Nanobody substitutions against a peptidase M15A domain protein

The target was a peptidase M15A C-terminal domain-containing protein from an Alphaproteobacteria bacterium, possibly one domain of a longer chain. Its site was formed mainly by loops, together with parts of helices and strands.

Target sequence: MKKTNNRISEHFNLWELTRSAIALRHGIPNIPAAREIERLTQLAKYILEPVRQNFAIPFSPSSGFRGPEVNRLAGSNPTSQHILGQAADFEIPTIANRTLADWIKDNLNFDQLILEFHQQDDPKSGWVHCSYRTHNNRKNCLIFDGRNYKEF

Starting nanobody (VHH): QVQLVESGGGLVQAGGSLRLSCAASGSDLKFLNMGWYRQAPGKQRELVAVIYTSGTTKYADSVEGRSTISSDNAKNTVYLQLSSLKPEDTAVYYCNAEPVGPGGSRGGKDYWGQGTQVTVSS

This is the structural model for those sequences.
């Protein structure tokens, strides 16, 4: 078993990008390979660090890398970008998720940006899912309200 | 907003059975990993059972063999059937929903019901 607690960027380490409540609950490992670690490093560099710098409030993603078994238990499809190390779910304390998502939309190059379980009449609701690819970022912006999607 | 309402708790004799219900609103069960947790006085909240959107289930060792978690998508409701109840099962039982969006469940952003008391007397 390899240590996974390495620093991958100024404010983010590998452990916080690979921790999983589902993995802990089931007693299963959640260990990225080198390729996923490289992608997490890119995600941190181009998404998480600019967000951290702009809002100047420490935060830690609630979910990053998900191995295939963890991903299946999380209810995500087998093509999820979390499996590839390309996505993170996060919020910033005291910052409304709508404000966070709008800033990312306006300022960063990303693949998918989703306000998950977000209610438009409650800007703080839900969480932010953001993904990054080294090529062909789509810049898709979606809100999922717990039943339906729409673009924003 | 996802909201959860538990029912079916109460007082029951040791060896008896109860069926707990959890009605969800604000989302559909296909987008929720649903679970039951319990907390006895002075103890930490612990998992009892979970049913994932895939249909896969998991039970705590303490209730395995005498509990069944199931879902009824048409009623947007999850059930926990408890049998062979023991005084040690006395607790407040909480329904839990782990949201599963397009990016999957993130873990840690759960919705909770207010709880229903189960009391098992000898």
């Amino acid at each position: 078993m390899k240590k996974t607690n390495n620093r991958i960027s100024e404010h983010f380490n590998l452990w916080e990008l690979t921790r999983s409540a589902i993995a802990l609950r089931h007693g299963i490992p959640n260990i990225p390979a080198a390729r996923e670690i490289e992608r997490l490093t890119q995600l941190a560099k181009y998404i998480l660090e600019p967000v951290r710098q702009n809002f100047a409030i420490p935060f830690s993603p609630s979910s990053g890398f998900r191995g295939p078994e963890v991903n299946r238990l999380a209810g995500s499809n087998p093509t999820s970008q979390h499996i590839l190390g390309q996505a993170a779910d996060f919020e910033i304390p005291t910052i409304a998720n709508r404000t966070l998502a709008d800033w990312i939309k306006d300022n960063l190059n990303f693949d998918q940006l989703i306000l998950e379980f977000h209610q438009q009449d409650d800007p703080k609701s839900g969480w932010v899912h953001c993904s990054y690819r080294t090529h062909n970022n789509r810049k898709n912006c979606l809100i999922f309200d717990g039943r339906n999607y729409k673009e924003f | 907003q996802v909201q959860l309402v538990e029912s079916g708790g109460g007082l029951v004799q040791a060896g008896g059975s109860l069926r707990l219900s959890c009605a969800a609103s604000g989302s559909d069960l296909k987008f929720l990993n649903m679970g039951w947790y319990r907390q006895a006085p002075g103890k930490q909240r612990e998992l009892v059972a979970v049913i994932y959107t895939s249909g896969t289930t998991k039970y705590a060792d303490s209730v395995e063999g005498r509990s069944t978690i199931s879902s009824d998508n048409a009623k947007n409701t999850v059930y926990l059937q408890l049998s062979s109840l023991k005084p040690e099962d006395t607790a407040v039982y909480y329904c839990n929903a782990e949201p599963v969006g397009p990016g999957g469940s993130r873990g840690g952003k759960d919705y909770w019901g207010q709880g229903t008391q189960v009391t098992v007397s000898s």

The structures were models, and computation rather than experiment decided whether a substitution strengthened, weakened or maintained binding. Each design was made from and compared with the incumbent, the best design up to that point. Numbering runs sequentially along each chain and follows no antibody scheme.

1. S27F in CDR1 and R106K in CDR3 were together predicted to destabilize the complex. Binder Ser27 had hydrogen-bonded to the backbone of target Gly146, while Arg106 had formed a salt bridge with target Glu91 and lain against Asp89 and Trp127. The variant could not be placed reliably, and the loss could not be assigned to either substitution.

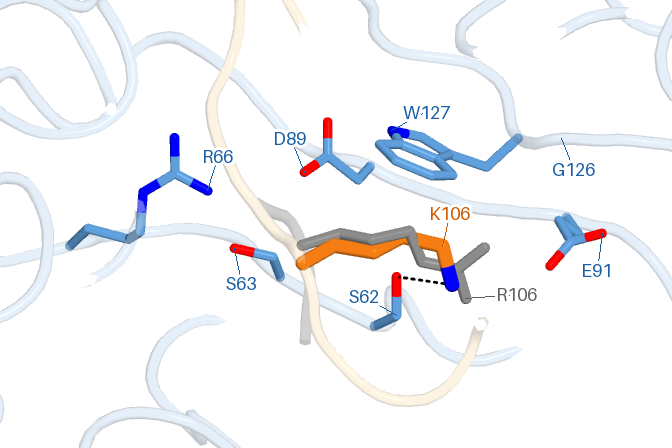
R106K is shown with the old side chain in gray, the new one in orange, and target residues including Asp89, Glu91 and Trp127 in blue. Here and below, any dashes link polar atoms that lie close in one sampled model; the discussion ignores those that don't recur across predictions.

2. G101I in CDR3 gave a large predicted loss. The glycine had only brushed target Glu116, Phe117, Phe144 and Tyr149. No dependable pose emerged with isoleucine, whose branched side chain may not have fitted among these residues.

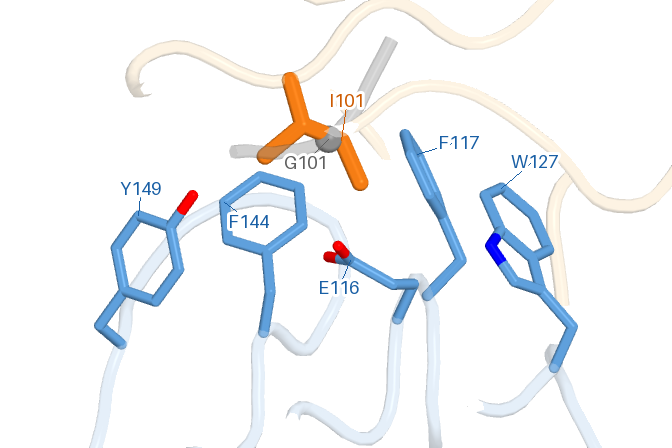
G101I is shown among target Glu116, Phe117, Phe144 and Tyr149.

3. With G104V, also in CDR3, predicted binding was much weaker. Gly104 had sat close to target Arg66, Ala74, Ser76 and Trp127. The variant's placement was uncertain, but valine plausibly crowded the site or restricted the loop's backbone.

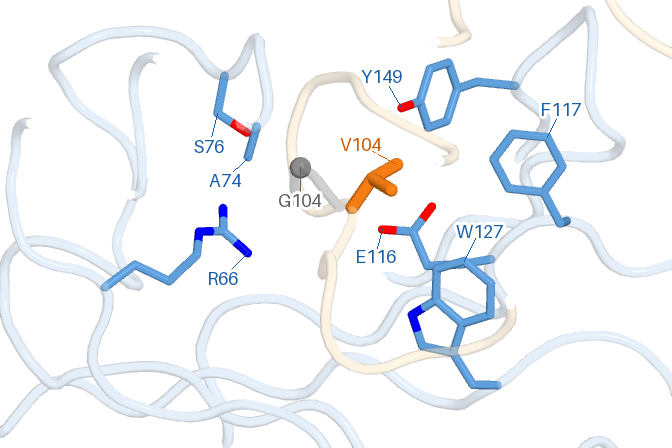
G104V appears with target Arg66, Ala74, Ser76 and Trp127.

4. G107R in CDR3 left predicted binding essentially unchanged and was not kept. A glancing contact with target Ser62 gave way to one with Ala21, and the new charge formed no salt bridge. Gains and losses elsewhere may have offset each other.

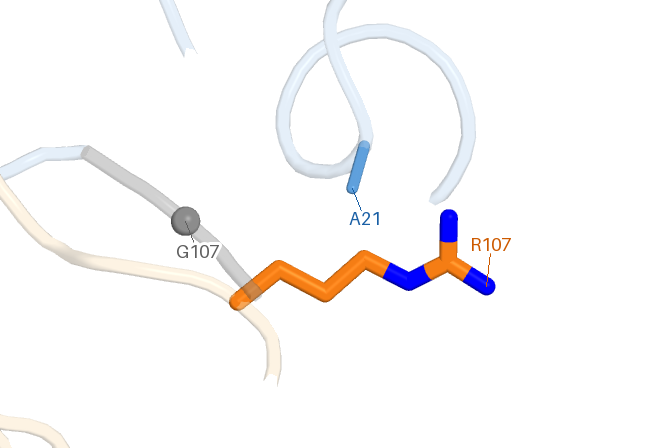
G107R is shown beside target Ala21.

5. G26L in CDR1 with K109Y in CDR3 was predicted to stabilize the complex greatly, and both were carried forward. Leu26 lightly met target Gln119, as well as the Asp145–Arg147 stretch that glycine had bordered. Tyr109 gave up lysine's salt bridge with target Glu91, kept the hydrogen bond to the Gly126 backbone and rested against Trp127. Binder Gln1 and Asp28 gained backbone hydrogen bonds with target Phe117 and Gly146, respectively, suggesting a better-seated N-terminus and CDR1. This design alone could not apportion the credit.

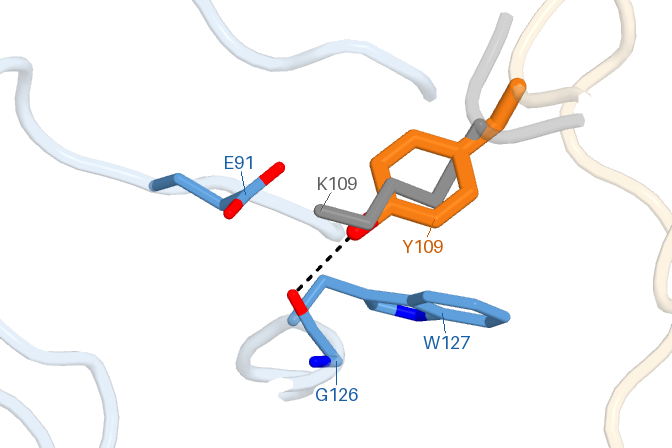
K109Y is shown with target Glu91, Gly126 and Trp127.

6. G108L in CDR3 was computed to be favorable and joined the incumbent. Leucine only grazed target Ala21, Arg25 and Ser62, so its effect may have been indirect. The backbone of binder Gly107 now hydrogen-bonded to target Arg25, and Tyr109 moved from target Gly126 and Trp127 to lie against that same arginine.

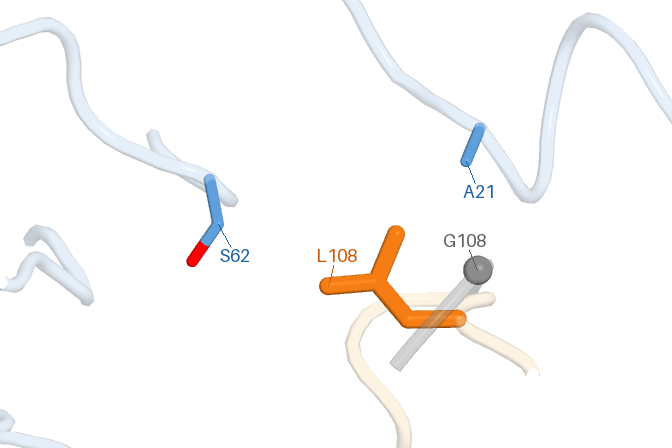
G108L appears beside target Ala21 and Ser62.

7. R106I underperformed the incumbent by a wide margin in silico. Arginine had paired with target Glu91, hydrogen-bonded to Ser62 and lain against Ser63, Asp89 and Trp127. Isoleucine, short and uncharged, made only backbone hydrogen bonds to target Ser62 and Asp89, and the nanobody shifted. This acidic patch apparently favored a long, positive side chain.

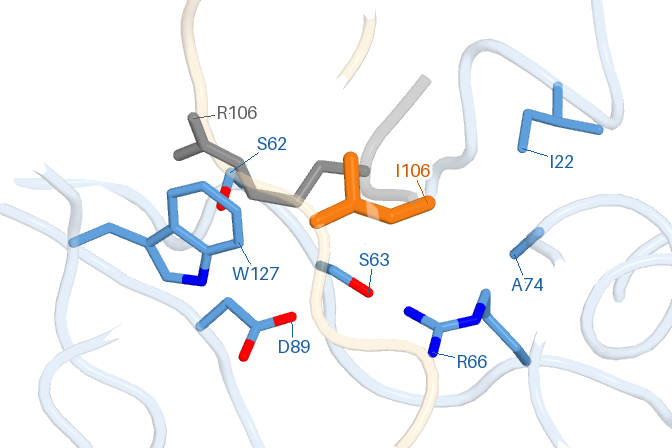
R106I is shown with target Ser62, Ser63, Asp89 and Trp127.

8. The reversion L26G made predicted binding much weaker. Binder Gln1 lost its backbone hydrogen bond with target Phe117, and binder Ser27 and Phe31 lost their packing against that residue. This isolated a contribution from Leu26, which probably positioned its neighbors despite making little contact itself.

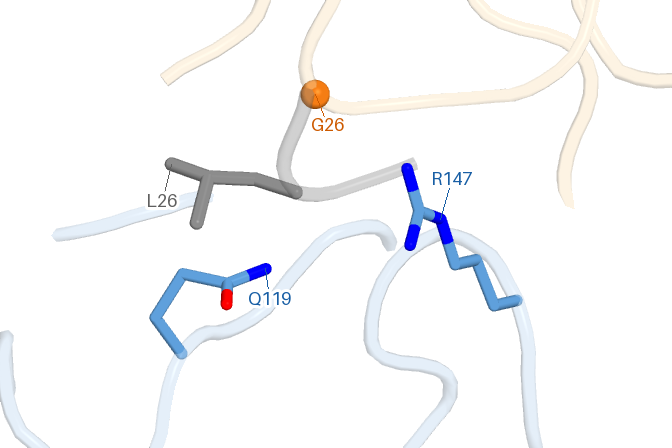
L26G is shown near target Gln119 and Arg147.

9. S105L in CDR3 was computed to be highly unfavorable. Serine had nestled against target Ala74, their backbones joined by a hydrogen bond. Leucine instead leaned on target Ile22 and bonded through its backbone to Asp89. Binder Gly103 and Gly107 lost their bonds to target Ser76 and Arg25, suggesting that the extra bulk displaced the loop.

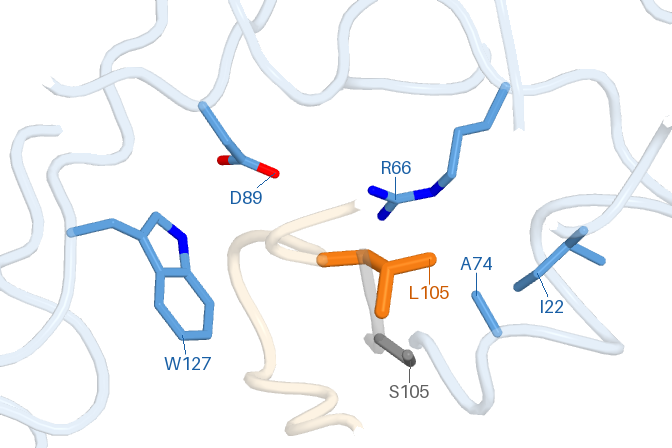
S105L appears with target Ile22, Ala74 and Asp89.

10. A large predicted loss followed G104Y. Glycine had skimmed target Arg66 and Ala74–Ser76, and the tyrosine variant had no trustworthy pose. Together with the valine result, this suggested little room for a side chain, whether aliphatic or aromatic.

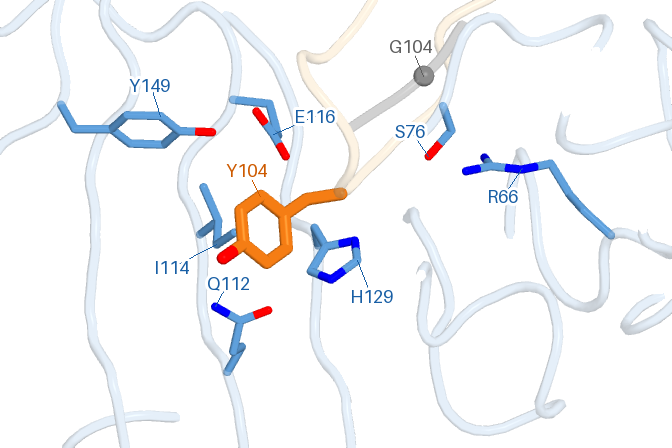
The G104Y variant is laid onto the earlier design's pose, with target Arg66, Ser76, Glu116 and His129.

11. L26K combined with R106K was predicted to destabilize the complex severely. Lys106 still reached target Ser62, Asp89 and Trp127 but lacked the Glu91 salt bridge, so charge alone did not reproduce arginine's contacts. Lys26 kept leucine's faint contacts, yet binder Gln1 lost its hold on target Phe117 and Gln119. Either substitution, or both, could have caused the loss.

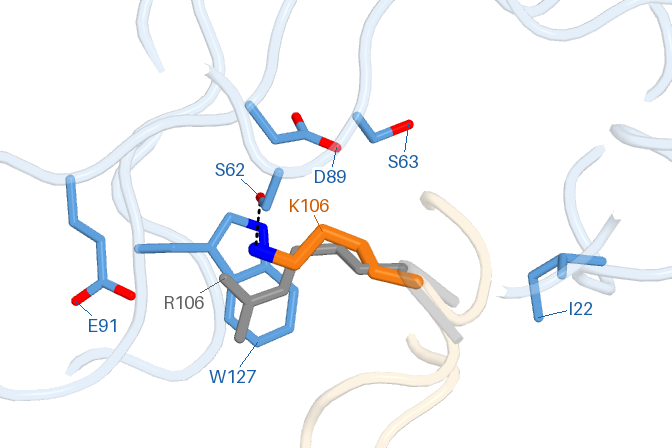
R106K is shown with target Ser62, Asp89, Glu91 and Trp127.

12. Predicted binding was far weaker with G107T. Glycine's backbone hydrogen bond to target Arg25 disappeared, leaving threonine with a marginal contact to target Ile22. The nanobody moved, and binder Gly103, Ser105 and Arg106 lost hydrogen bonds. Since arginine had been tolerated here in the starting design, size alone was an unlikely cause. Branching near the backbone, or the loop's altered context, may have mattered.

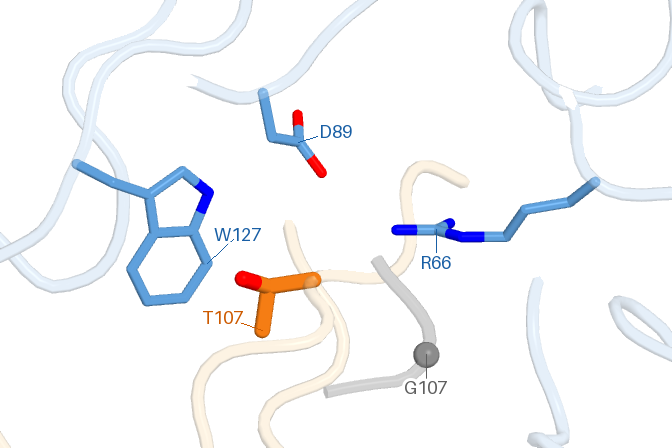
G107T is shown with the old binder laid onto the new pose, beside target Arg66, Asp89 and Trp127.

13. L26Y underperformed in silico. Tyrosine packed more closely against target Gln119 than leucine had, but binder Gln1 lost both its own contact there and its backbone bond with target Phe117. The ring may have competed with the N-terminus for space.

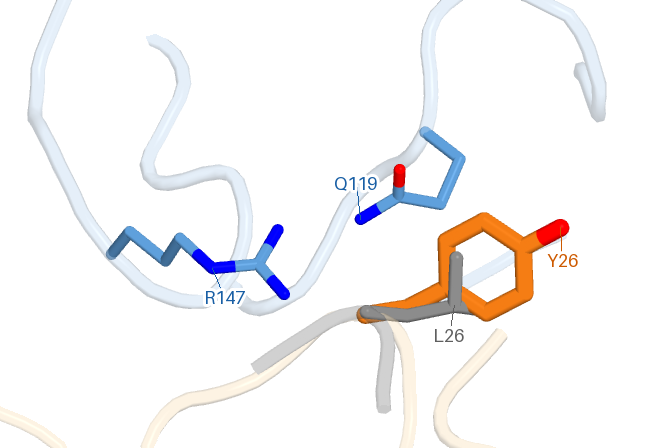
L26Y appears near target Gln119 and Arg147.

14. P99W and S105V, both in CDR3, together produced a large predicted loss. Pro99 had rested against the rings of target Phe117 and Trp127, and Ser105 against target Ala74. Added bulk could have disturbed either fit, but the variant yielded no reliable structure to show which.

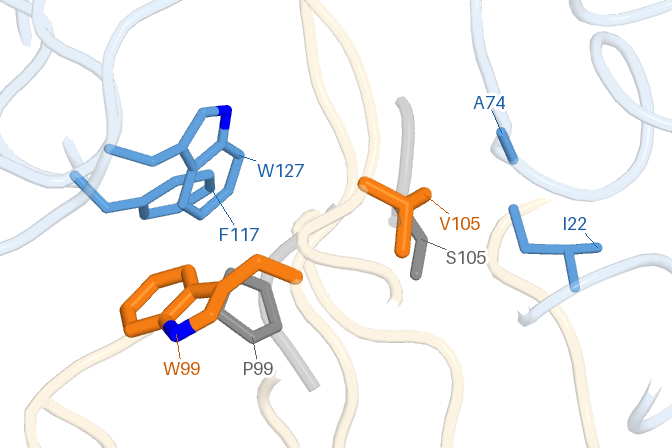
S105V and P99W are shown with target Ile22, Ala74, Phe117 and Trp127.

15. L108T was computed to be about neutral, and leucine stayed. Threonine made no persistent contact where leucine had brushed target Ala21, Arg25 and Ser62. The earlier gain at this position may therefore have owed more to replacing a flexible glycine than to hydrophobic packing.

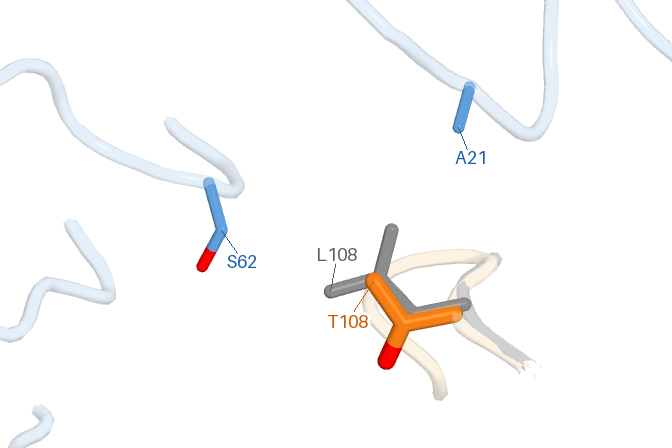
L108T is shown beside target Ala21 and Ser62.

16. F31Y in CDR1 with R106S was computed to be strongly unfavorable. Tyr31 preserved phenylalanine's packing with target Phe117, Phe144, Gly146 and Arg147. Ser106 reached only target Ser62, forfeiting Ser63, Asp89, Glu91 and Trp127. The contacts pointed to the missing arginine, although neither substitution was tested alone.

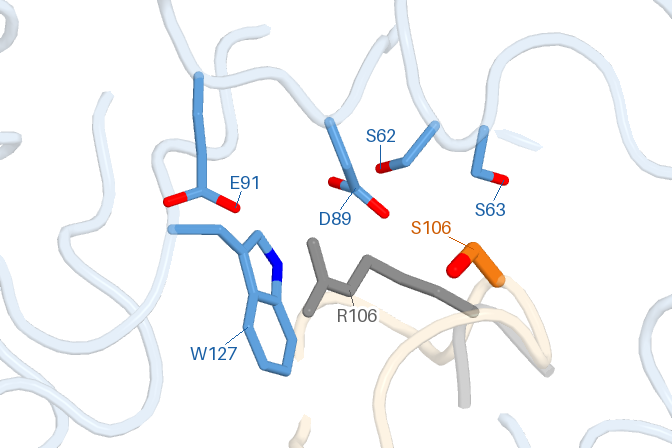
R106S appears with target Ser62, Asp89, Glu91 and Trp127.

17. G103L in CDR3 was predicted to destabilize the complex greatly. Glycine's backbone had hydrogen-bonded to target Arg66 and Ser76, whereas leucine's bonded to target Ser80 in a shifted pose. Binder Val100 lost its packing with target Gly75, and Ser105 its bond with target Ala74. The original arrangement probably could not accommodate leucine.

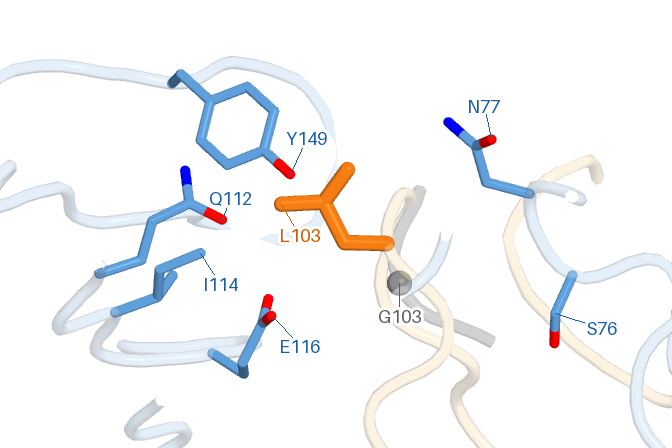
G103L is shown with target Ser76, Ile114, Glu116 and Tyr149.

18. L26G with R106F gave much weaker predicted binding. Phenylalanine could not replace the salt bridge with target Glu91 and settled against target Ile22, Arg66 and Ala74 as the nanobody moved. Binder Gln1 and Asp28 also lost their backbone bonds to the target. L26G had been very costly alone, so phenylalanine's share remained unclear.

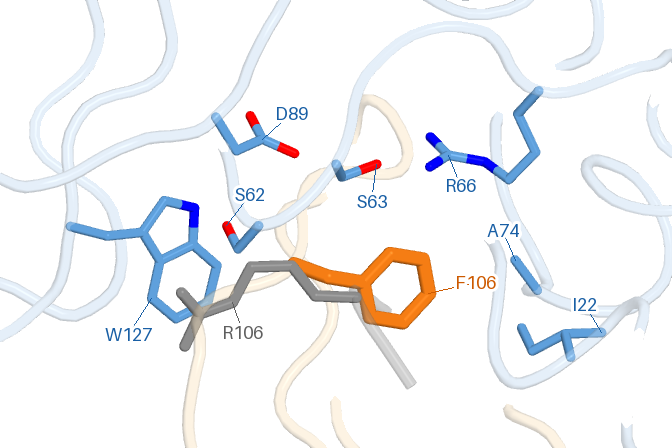
R106F is shown with target Ile22, Arg66, Ala74 and Asp89.

Design 6 was the best overall, carrying G26L, G108L and K109Y. It far outperformed the starting nanobody in silico, and its interface was modelled with confidence.

Final sequence: QVQLVESGGGLVQAGGSLRLSCAASLSDLKFLNMGWYRQAPGKQRELVAVIYTSGTTKYADSVEGRSTISSDNAKNTVYLQLSSLKPEDTAVYYCNAEPVGPGGSRGLYDYWGQGTQVTVSS

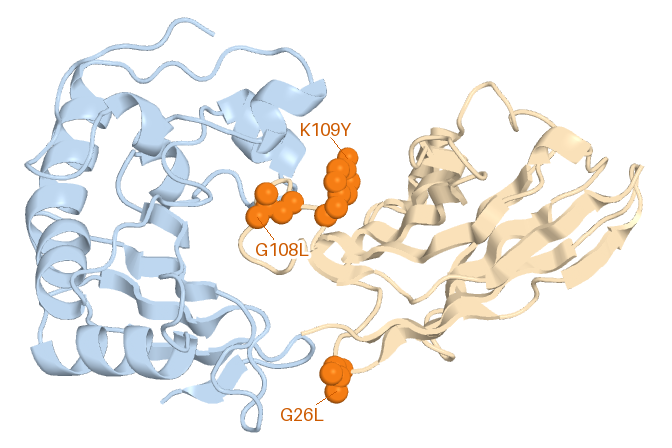
The whole final complex is shown with the target in pale blue, the binder in pale orange and the side chains that differ from the start as orange spheres.

The predictions favored a CDR3 built around Arg106, whose length and charge suited target Asp89, Glu91 and Trp127. Every design that replaced it fared worse, though only isoleucine was tested alone. Nearby, they favored small residues: glycine at binder positions 101, 103, 104 and 107, and serine at 105, in a loop whose backbone bonded to target Arg25, Arg66, Ala74 and Ser76. Position 108 accepted leucine or threonine. Binder Glu98 and Tyr109 also engaged target Arg25, although the contribution of neither was isolated.

The aromatic patch of target Phe117, Trp127, Phe144 and Tyr149 was covered by the binder's nonpolar Phe31, Leu32, Pro99 and Pro102, while binder Asp28 paired with target Arg147. At binder position 26 the predictions favored leucine over glycine or tyrosine, apparently to keep the N-terminus seated on target Phe117. They disfavored added bulk at the CDR3 tip, threonine at 107, and new packing gained at the expense of the incumbent's backbone hydrogen bonds.